This study follows a nanobody against the phage tail assembly protein from Veillonella.

Target sequence: METIKLVKPIMINDKEVSELHFDFNKLTSADFFDLEQESRMLGEITPNIVWGAKYRAMVAVKACKEKIKFEDIRDLMTFKDVAKITEAAANFLQFLD
Starting nanobody: QVQLVESGGGLVQPRGSLRLSCAASGFTFSDYFMSWYRQAPGKEREMVSTIGHRGRLTNYSDSVKGRFTISRDNAKNTVYLHMNSLKPEDTAVYYCNALVLRDLPWGQGTQVTVSS

Predicted structure:
Amino acid sequence: METIKLVKPIMINDKEVSELHFDFNKLTSADFFDLEQESRMLGEITPNIVWGAKYRAMVAVKACKEKIKFEDIRDLMTFKDVAKITEAAANFLQFLD
Amino acid sequence: QVQLVESGGGLVQPRGSLRLSCAASGFTFSDYFMSWYRQAPGKEREMVSTIGHRGRLTNYSDSVKGRFTISRDNAKNTVYLHMNSLKPEDTAVYYCNALVLRDLPWGQGTQVTVSS
């Protein structure tokens, strides 16, 4: 479980959220491939998918306990908070045990 | 049980308009991108439009861009396709489906016929 405190709170389902909790270890092998399909529909073009910024965001979406969606990341978060969230996903992808 | 029910099709003149609906049940609708597809006689089913979880991100095929608008209402578990400036080549059976949800059966679809 990883906790990220947001620089700026966001509204998720009519509740203000200032912290996000991620459980990357619950992601499945199906998620690995399904998230690629979804990220390609968002315009992800990176050939090695695990380096894709949109893919990393979708990995974070799937792992997030607060039920964030990609549009919450794109439209509601500060640049710094997006960087924190995608870095957390990138760190997980680098250490796939 | 998972179900998709398309409606709103019909016979319409060129440059006419139609609004399609797809009512979904049996799964967490807001967790999935939703797409509209169409299949003309003798052709493969093709994707027409896709909408993101919150309804703010949309994609359209080049053939319908600027004429069709996809939307969703997560409270009603419904995805819509508003079709304007219809052409005879838009004639097809229209289906909705959820992206990446593997065991979701196709609905019966709704027939759109544009005649001159």

Every structure and outcome here is computed: a model's interface score, not a laboratory measurement, decides how each variant ranks. Residues are numbered sequentially along each chain.

## Variant 1: L57Y/N59I

Both edits fall in CDR2, and together they are inferior to the baseline by the score. Leu57 packs on target Phe70, Glu71 and Arg74, and its backbone hydrogen-bonds to Glu71; the Asn59 side chain hydrogen-bonds to the backbone of target Met41. Neither Tyr57 nor Ile59 settles into a reliable modelled position. Ile59 cannot form the side-chain hydrogen bond Asn59 made, which may contribute, but the pair cannot be separated. The baseline stays.

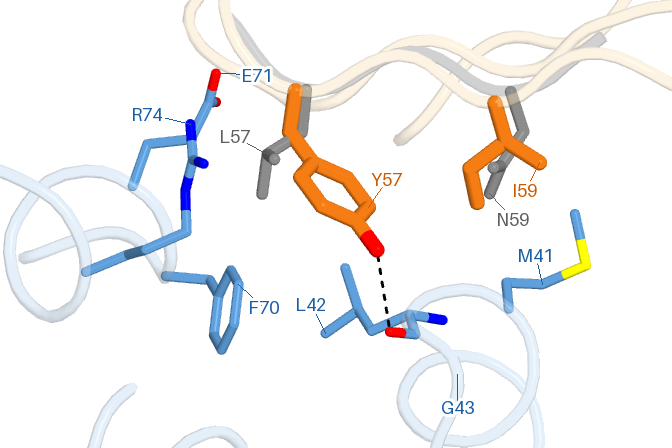
Close-up of L57Y/N59I, with the old side chains in gray, the new ones in orange and target residues including Met41, Phe70, Glu71 and Arg74 in blue. Throughout, dashed lines are the polar contacts of just the one model drawn; the text goes by what most predictions agree on, which may be fewer bonds.

## Variant 2: F33A/R54T

This variant also comes out behind in the prediction. In the baseline, Phe33 of CDR1 packs on target Glu38 and Leu42. Arg54 of CDR2 is busier: it hydrogen-bonds to target Asn13, packs on Lys69 and Glu71, makes a backbone hydrogen bond to Glu71 and forms a salt bridge with Asp72. The replacements have no dependable placement. Thr54 is uncharged and cannot replace that salt bridge, a likely part of the loss, though Ala33 may share the blame. The baseline is unchanged.

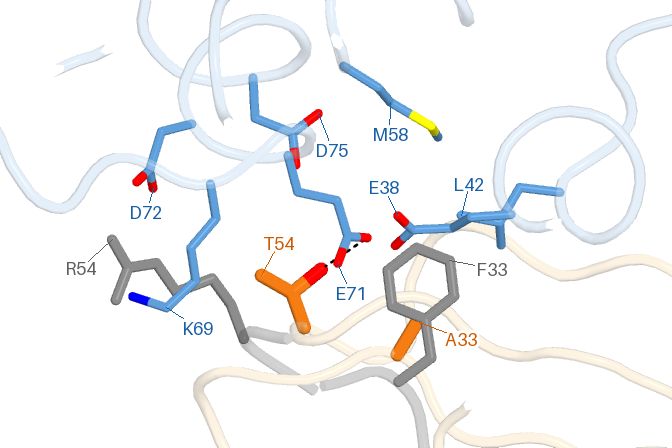
Close-up of F33A/R54T with target residues including Glu38, Leu42, Glu71 and Asp72.

## Variant 3: V100N

This single CDR3 edit leaves predicted affinity about level with the baseline, which is kept. Val100 packs on target Asp34, Gln37 and Glu38. Asn100 packs on Asp34 alone, but its side chain hydrogen-bonds to the backbone of Asp34 and to Glu38. Elsewhere, the binder loses Met47 packing on target Met41, the Gly55 backbone hydrogen bond to Glu71 and the Asn59 hydrogen bond to the Met41 backbone. The new polar contacts may roughly offset these losses.

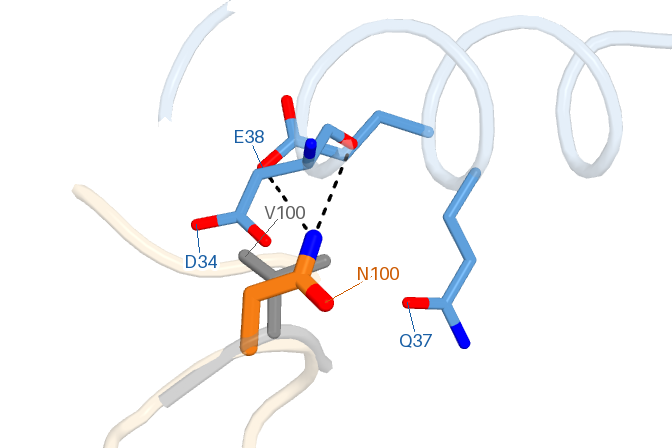
Close-up of V100N with target residues Asp34, Gln37 and Glu38.

## Variant 4: S30G/R54G

Here the predicted loss is large, and the baseline stands. Ser30 in CDR1 makes only marginal contact with target Lys69, whereas Arg54 has the broad set of contacts described above, including the salt bridge with target Asp72. Neither glycine is placed with confidence. Glycine has no side chain with which to replace the arginine's charge, so Gly54 is the more plausible source of the loss, but the variant does not isolate it.

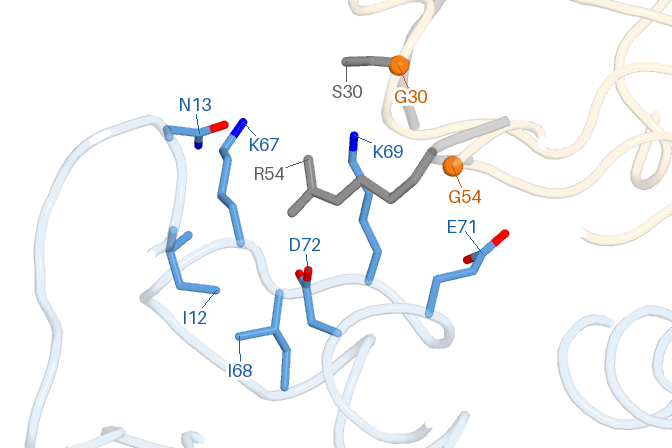
Close-up of S30G/R54G with target residues including Asn13, Lys69, Glu71 and Asp72.

## Variant 5: V100K

Lysine at position 100 is far inferior by the score, and the baseline remains. Val100 packs on target Asp34, Gln37 and Glu38; the model finds no trustworthy position for Lys100. The contacts do not explain this result. A positive charge near two acidic target residues might have been expected to help, so charge matching alone is a poor guide here.

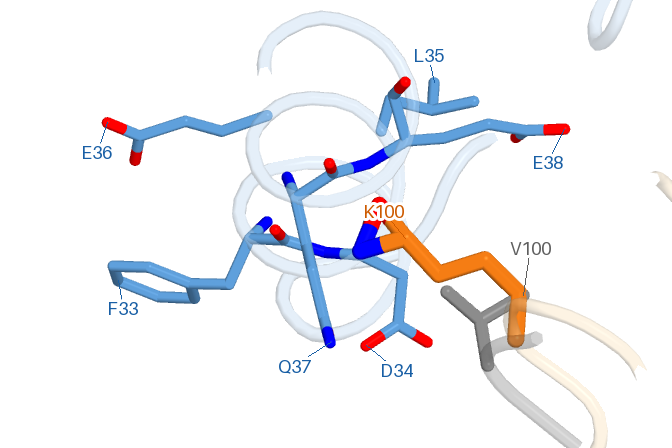
Close-up of V100K with target residues including Asp34, Gln37 and Glu38.

## Variant 6: F33Y/G52T

Predicted affinity increases, and this variant becomes the new baseline. Tyr33 keeps the packing of Phe33 on target Glu38 and Leu42. At position 52 in CDR2, Gly52 only grazes target Glu71, while Thr52 packs on Leu42 and Glu71 and hydrogen-bonds to Glu71. Arg54 also gains packing on Asp72, and Asn59 on Met41, while Leu57 loses its backbone hydrogen bond to Glu71. The contacts added by threonine, which has a side chain where glycine has none, may help, but the two edits are not tested apart.

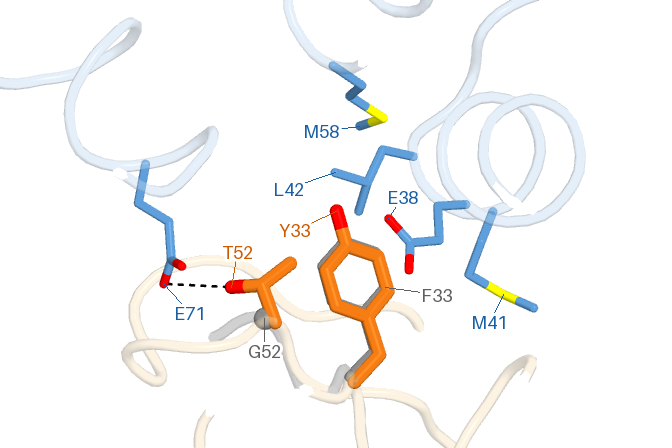
Close-up of F33Y/G52T with target residues including Glu38, Leu42 and Glu71.

## Variant 7: Y33N/R54E

This combination falls far behind in the prediction, so the baseline holds. Tyr33 packs on target Glu38 and Leu42. Arg54 contacts Lys69, Glu71 and Asp72, and its side chain now also hydrogen-bonds to the backbone of target Lys67. Neither new residue is placed reliably. Glu54 reverses the charge beside acidic Glu71 and Asp72, where repulsion is a reasonable inference, but Asn33 changes at the same time.

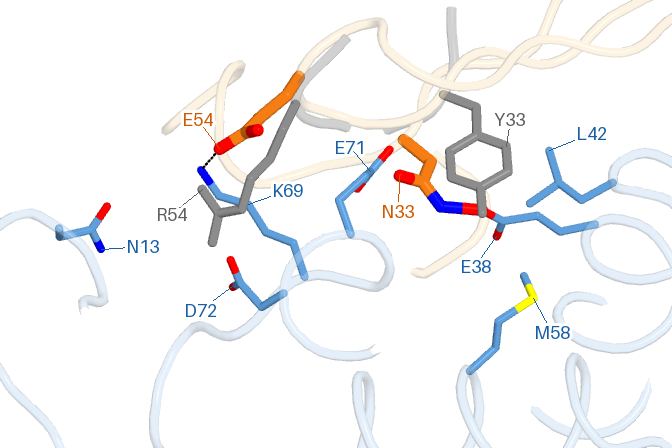
Close-up of Y33N/R54E with target residues including Glu38, Leu42, Glu71 and Asp72.

## Variant 8: Y33F/T52N/R54Q/L57I

A large predicted loss follows from these four edits, and the baseline is retained. They touch Tyr33 against target Glu38 and Leu42, Thr52 against Leu42 and Glu71, Arg54 with its salt bridge to Asp72, and Leu57 against Leu42, Phe70, Glu71 and Arg74. None of the replacements has a clear modelled placement. Neutral Gln54 cannot keep the salt bridge, which may matter, but no single edit can be held responsible.

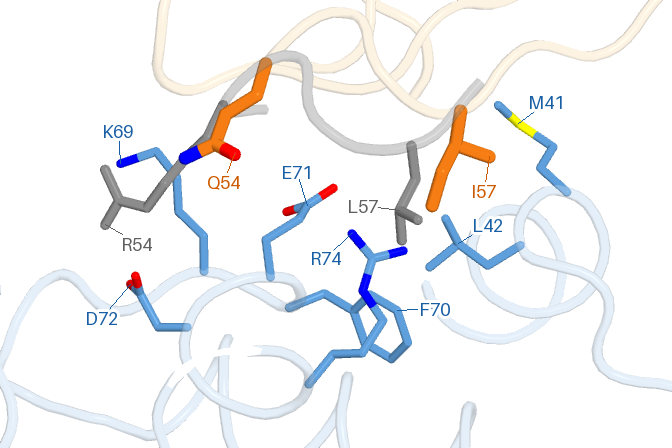
Close-up showing R54Q and L57I with target residues including Leu42, Phe70, Glu71 and Asp72.

## Variant 9: Y33F/T52G/H53R/R54S

By the score, this variant is far inferior, and the baseline carries on. Beyond the contacts of Tyr33, Thr52 and Arg54 already described, it changes His53, which packs on target Lys69 and makes a backbone hydrogen bond to Glu71. The four new residues lack settled positions. Ser54 gives up the positive charge facing Asp72, one possible cause among several.

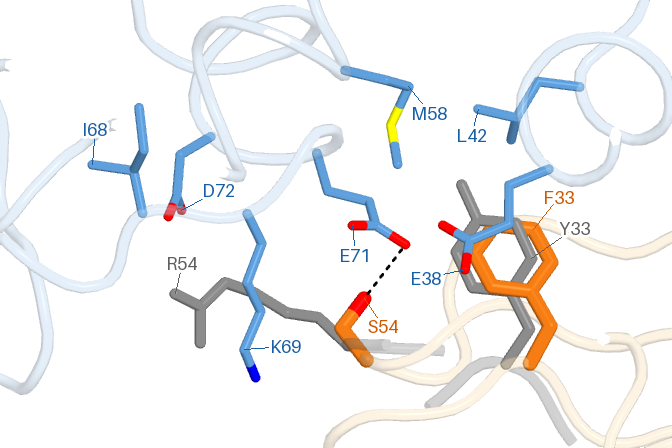
Close-up showing Y33F and R54S with target residues including Glu38, Leu42, Glu71 and Asp72.

## Variant 10: H53N/R56Y

Predicted affinity decreases sharply, leaving the baseline in place. His53 packs on target Lys69. Arg56 packs on Glu71, exchanges hydrogen bonds with it through both backbone and side chain, and forms salt bridges with Asp72 and Asp75. Asn53 and Tyr56 are both poorly defined in the model. Tyrosine carries no positive charge to pair with the two aspartates, which probably hurts, though Asn53 could contribute.

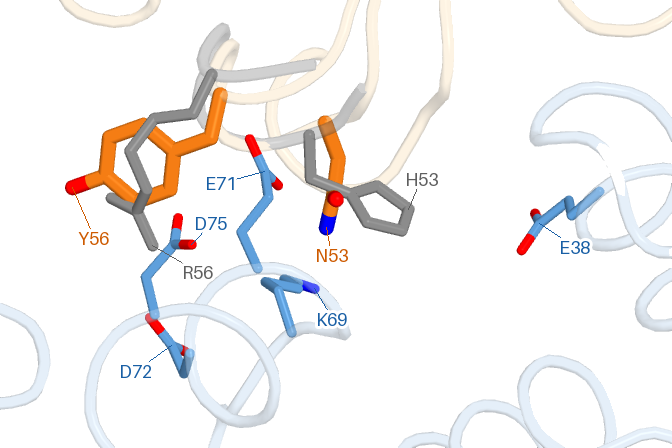
Close-up of H53N/R56Y laid onto the earlier design's pose, with target residues including Lys69, Glu71, Asp72 and Asp75.

## Variant 11: Y33W/G55L/R56Y/V100W

These edits span all three CDRs, and the variant comes out far behind; the baseline does not move. Tyr33 packs on target Glu38 and Leu42, Gly55 offers a backbone hydrogen bond to Glu71, Arg56 bridges to Asp72 and Asp75, and Val100 packs on Asp34 and Gln37. No replacement finds a convincing position. Added bulk at positions 33, 55 and 100 may be hard to accommodate, but the edits cannot be untangled.

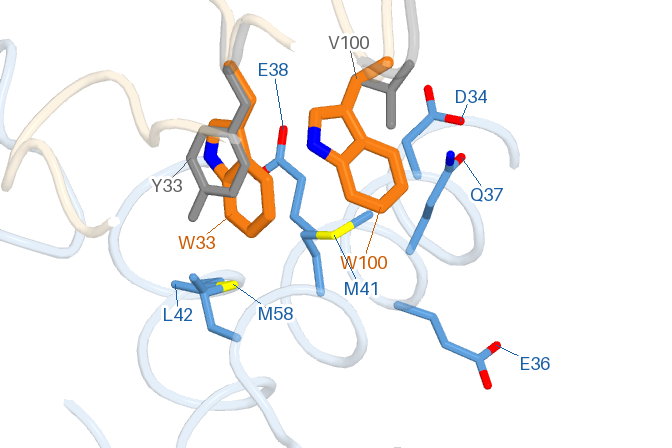
Close-up showing Y33W and V100W laid onto the earlier design's pose, with target residues including Asp34, Gln37, Glu38 and Leu42.

## Variant 12: Y33N

Tested alone, this edit brings a large predicted loss, and the baseline stays. Tyr33 packs on target Glu38 and Leu42, while Asn33 has no dependable placement. Asparagine is smaller and not aromatic, so it probably offers Leu42 a poorer packing surface.

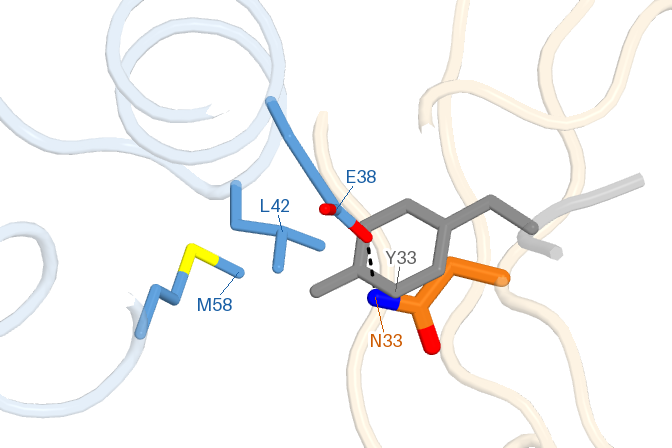
Close-up of Y33N with target residues Glu38, Leu42 and Met58.

## Variant 13: N59V

This single edit is superior by the score and sets a new baseline. Asn59 hydrogen-bonds to the backbone of target Met41 and packs on that residue; Val59 gives up the hydrogen bond but keeps the packing. Leu57 loses its contact with Leu42. A nonpolar side chain plausibly suits the nonpolar Met41 better, enough to outweigh the lost contacts.

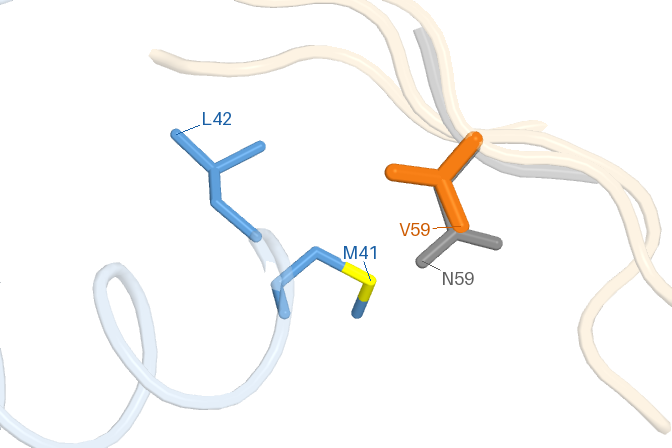
Close-up of N59V with target residues Met41 and Leu42.

## Variant 14: R54K

On its own, this edit is far inferior in the prediction, and the baseline remains. Arg54 hydrogen-bonds to the backbone of target Lys67, packs on Lys69, Glu71 and Asp72, makes a backbone hydrogen bond to Glu71 and pairs with Asp72. Lys54 is not placed with confidence. Because lysine keeps the positive charge, loss of charge cannot be the reason, and the contacts offer no clear alternative.

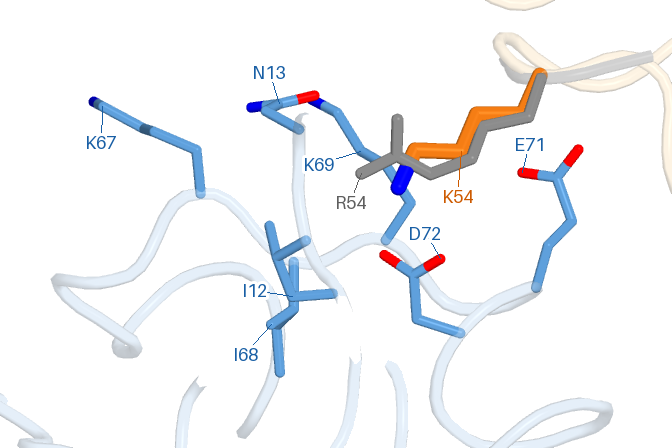
Close-up of R54K laid onto the earlier design's pose, with target residues including Lys67, Lys69, Glu71 and Asp72.

## Variant 15: T50W/R102H

The pair produces a large predicted loss, and the baseline is kept. Thr50 in CDR2 packs on target Met41, and Arg102 in CDR3 forms a salt bridge with target Asp34. Both new residues are left without a reliable position. Tryptophan is much bulkier than threonine and may not fit beside Met41, but the contribution of His102 is unknown.

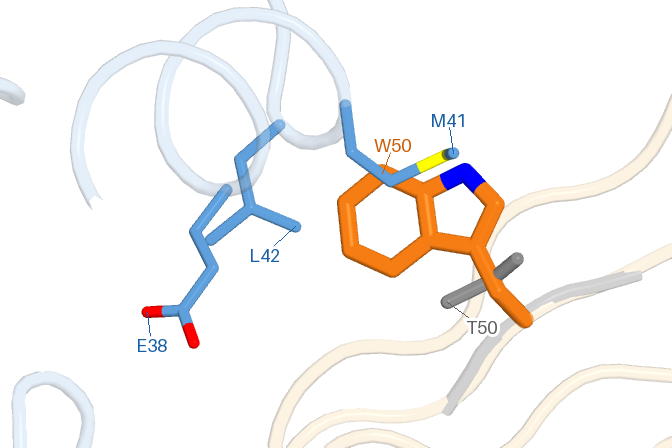
Close-up showing T50W laid onto the earlier design's pose, with target residues Glu38, Met41 and Leu42.

## Variant 16: Y33K/R54Q/L99I/R102M

Far behind in the prediction, this variant leaves the baseline as it was. It alters Tyr33 on target Glu38 and Leu42, Arg54 at Asp72, Leu99 on Gln37, Glu38 and Met41, and Arg102 at Asp34. The model commits to no placement for the new side chains. Lys33 removes the aromatic ring next to Leu42, a plausible handicap, though three other edits accompany it.

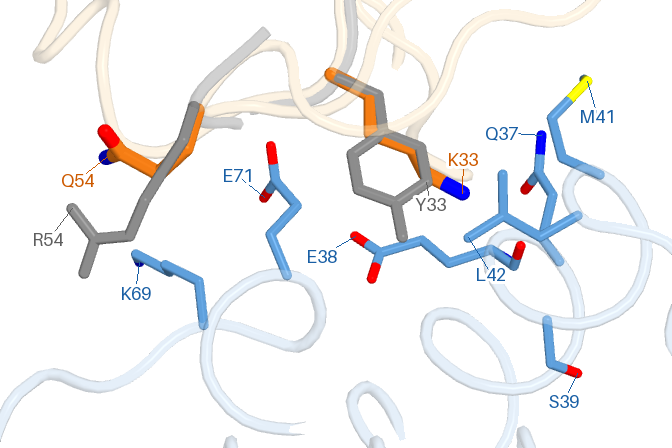
Close-up showing Y33K and R54Q laid onto the earlier design's pose, with target residues including Glu38, Leu42, Lys69 and Glu71.

## Variant 17: R54K/L99M/V100N/R102P

Together these edits give a predicted gain, and the variant becomes the baseline. Lys54 loses the hydrogen bond to the Lys67 backbone but keeps its packing, its backbone hydrogen bond to Glu71 and the salt bridge with target Asp72. Met99 retains all of Leu99's packing on Gln37, Glu38 and Met41. Asn100 trades packing on Gln37 for a side-chain hydrogen bond to the Asp34 backbone, while Pro102 has no steady target contact and loses the salt bridge with Asp34. The contacts do not show which edit helps, or why Lys54 is accepted in this company.

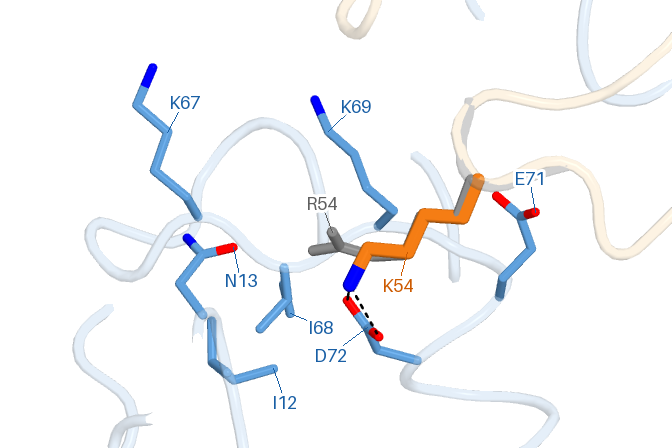
Close-up showing R54K with target residues including Lys67, Lys69, Glu71 and Asp72.

## Variant 18: S30D/Y33F/V59N/M99L

Predicted affinity drops steeply, so the baseline stands, although the new side chains are clearly placed this time. Asp30 touches target Lys69 no more than marginally. Phe33 keeps Glu38 and Leu42 and adds Met58. Asn59 swaps packing on Met41 for a hydrogen bond to its backbone, and Leu99 loses Glu38. Asn100 gains hydrogen bonds to Gln37 and Glu38, but Thr52 loses packing on Leu42 and Glu71, Leu57 loses packing on Glu71, and Arg56 now lies near target Arg74. That meeting of like charges may be unfavorable.

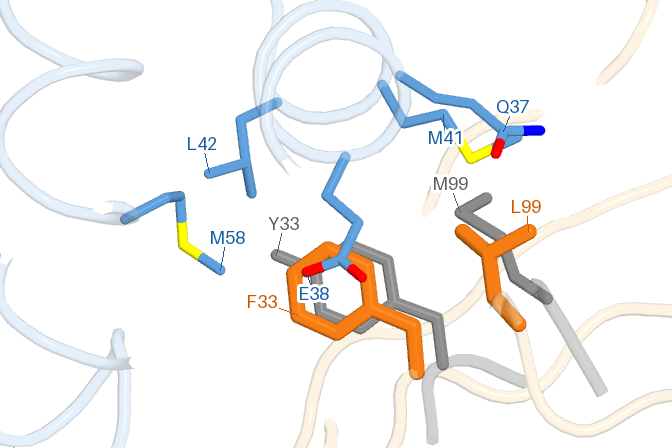
Close-up showing Y33F and M99L with target residues including Gln37, Glu38, Met41 and Leu42.

## Variant 19: D31E/Y33F/T52S/H53K

This variant is far inferior by the score, and the baseline is not replaced. Asp31 forms a salt bridge with target Lys69, Tyr33 packs on Glu38 and Leu42, Thr52 packs on and hydrogen-bonds to Glu71, and His53 packs on Lys69. All four replacements are uncertain in the model. Lys53 would bring a positive charge toward Lys69, a possible source of repulsion, but the edits are not separated.

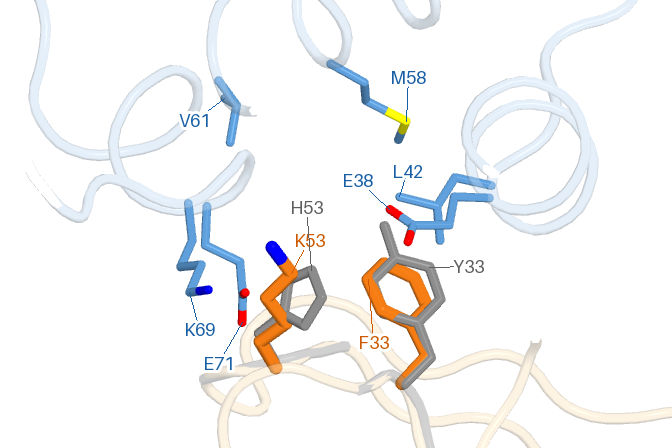
Close-up showing Y33F and H53K laid onto the earlier design's pose, with target residues including Glu38, Leu42, Lys69 and Glu71.

## The best design

The best design is the variant that introduced R54K/L99M/V100N/R102P, which also carries F33Y, G52T and N59V. Its predicted gain over the starting nanobody is large.

Final nanobody: QVQLVESGGGLVQPRGSLRLSCAASGFTFSDYYMSWYRQAPGKEREMVSTITHKGRLTVYSDSVKGRFTISRDNAKNTVYLHMNSLKPEDTAVYYCNAMNLPDLPWGQGTQVTVSS

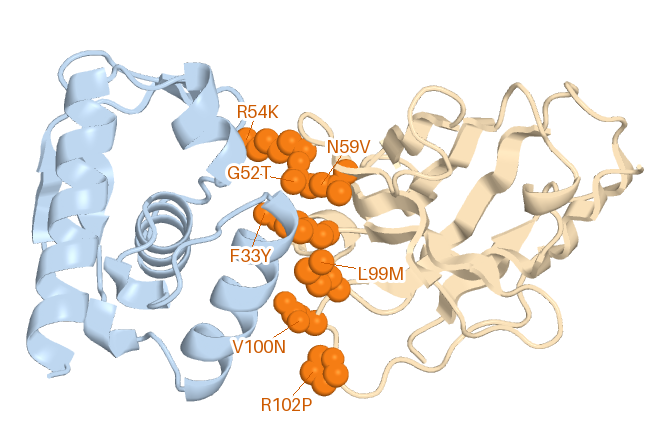
The whole final complex, with the target in pale blue, the binder in pale orange and the side chains that differ from the start as orange spheres.

## What this target wants from a binder

The predictions favor a CDR2 that meets the target's acidic stretch, Glu71, Asp72 and Asp75, with positive charge. Position 56 keeps arginine throughout the improvements, and both variants with Tyr56 fall far behind, though always with other edits. Position 54 also appears to want positive charge: every neutral or acidic replacement ranks lower, again in combination. Charge is not sufficient, however, since lysine there fails alone and succeeds only alongside the CDR3 edits.

Around Leu42 and Met41, the predictions favor an aromatic residue at position 33, where asparagine fails even by itself. Tyrosine is in the best design, but its advantage over phenylalanine is never isolated. Valine at 59 is the clearest single gain, and leucine or methionine at 99 can pack on Met41. Threonine at 52 is promising for its contacts with Glu71, though it arrived together with Tyr33.

Position 100 tolerates asparagine but not lysine, despite the acidic residues nearby. The salt bridge from position 102 to Asp34 seems dispensable in the final context. The predictions advise against removing the charge at 56, reversing it at 54 or losing the aromatic ring at 33. They also give reason for caution with several simultaneous changes to CDR2, whose contacts with the target are closely spaced.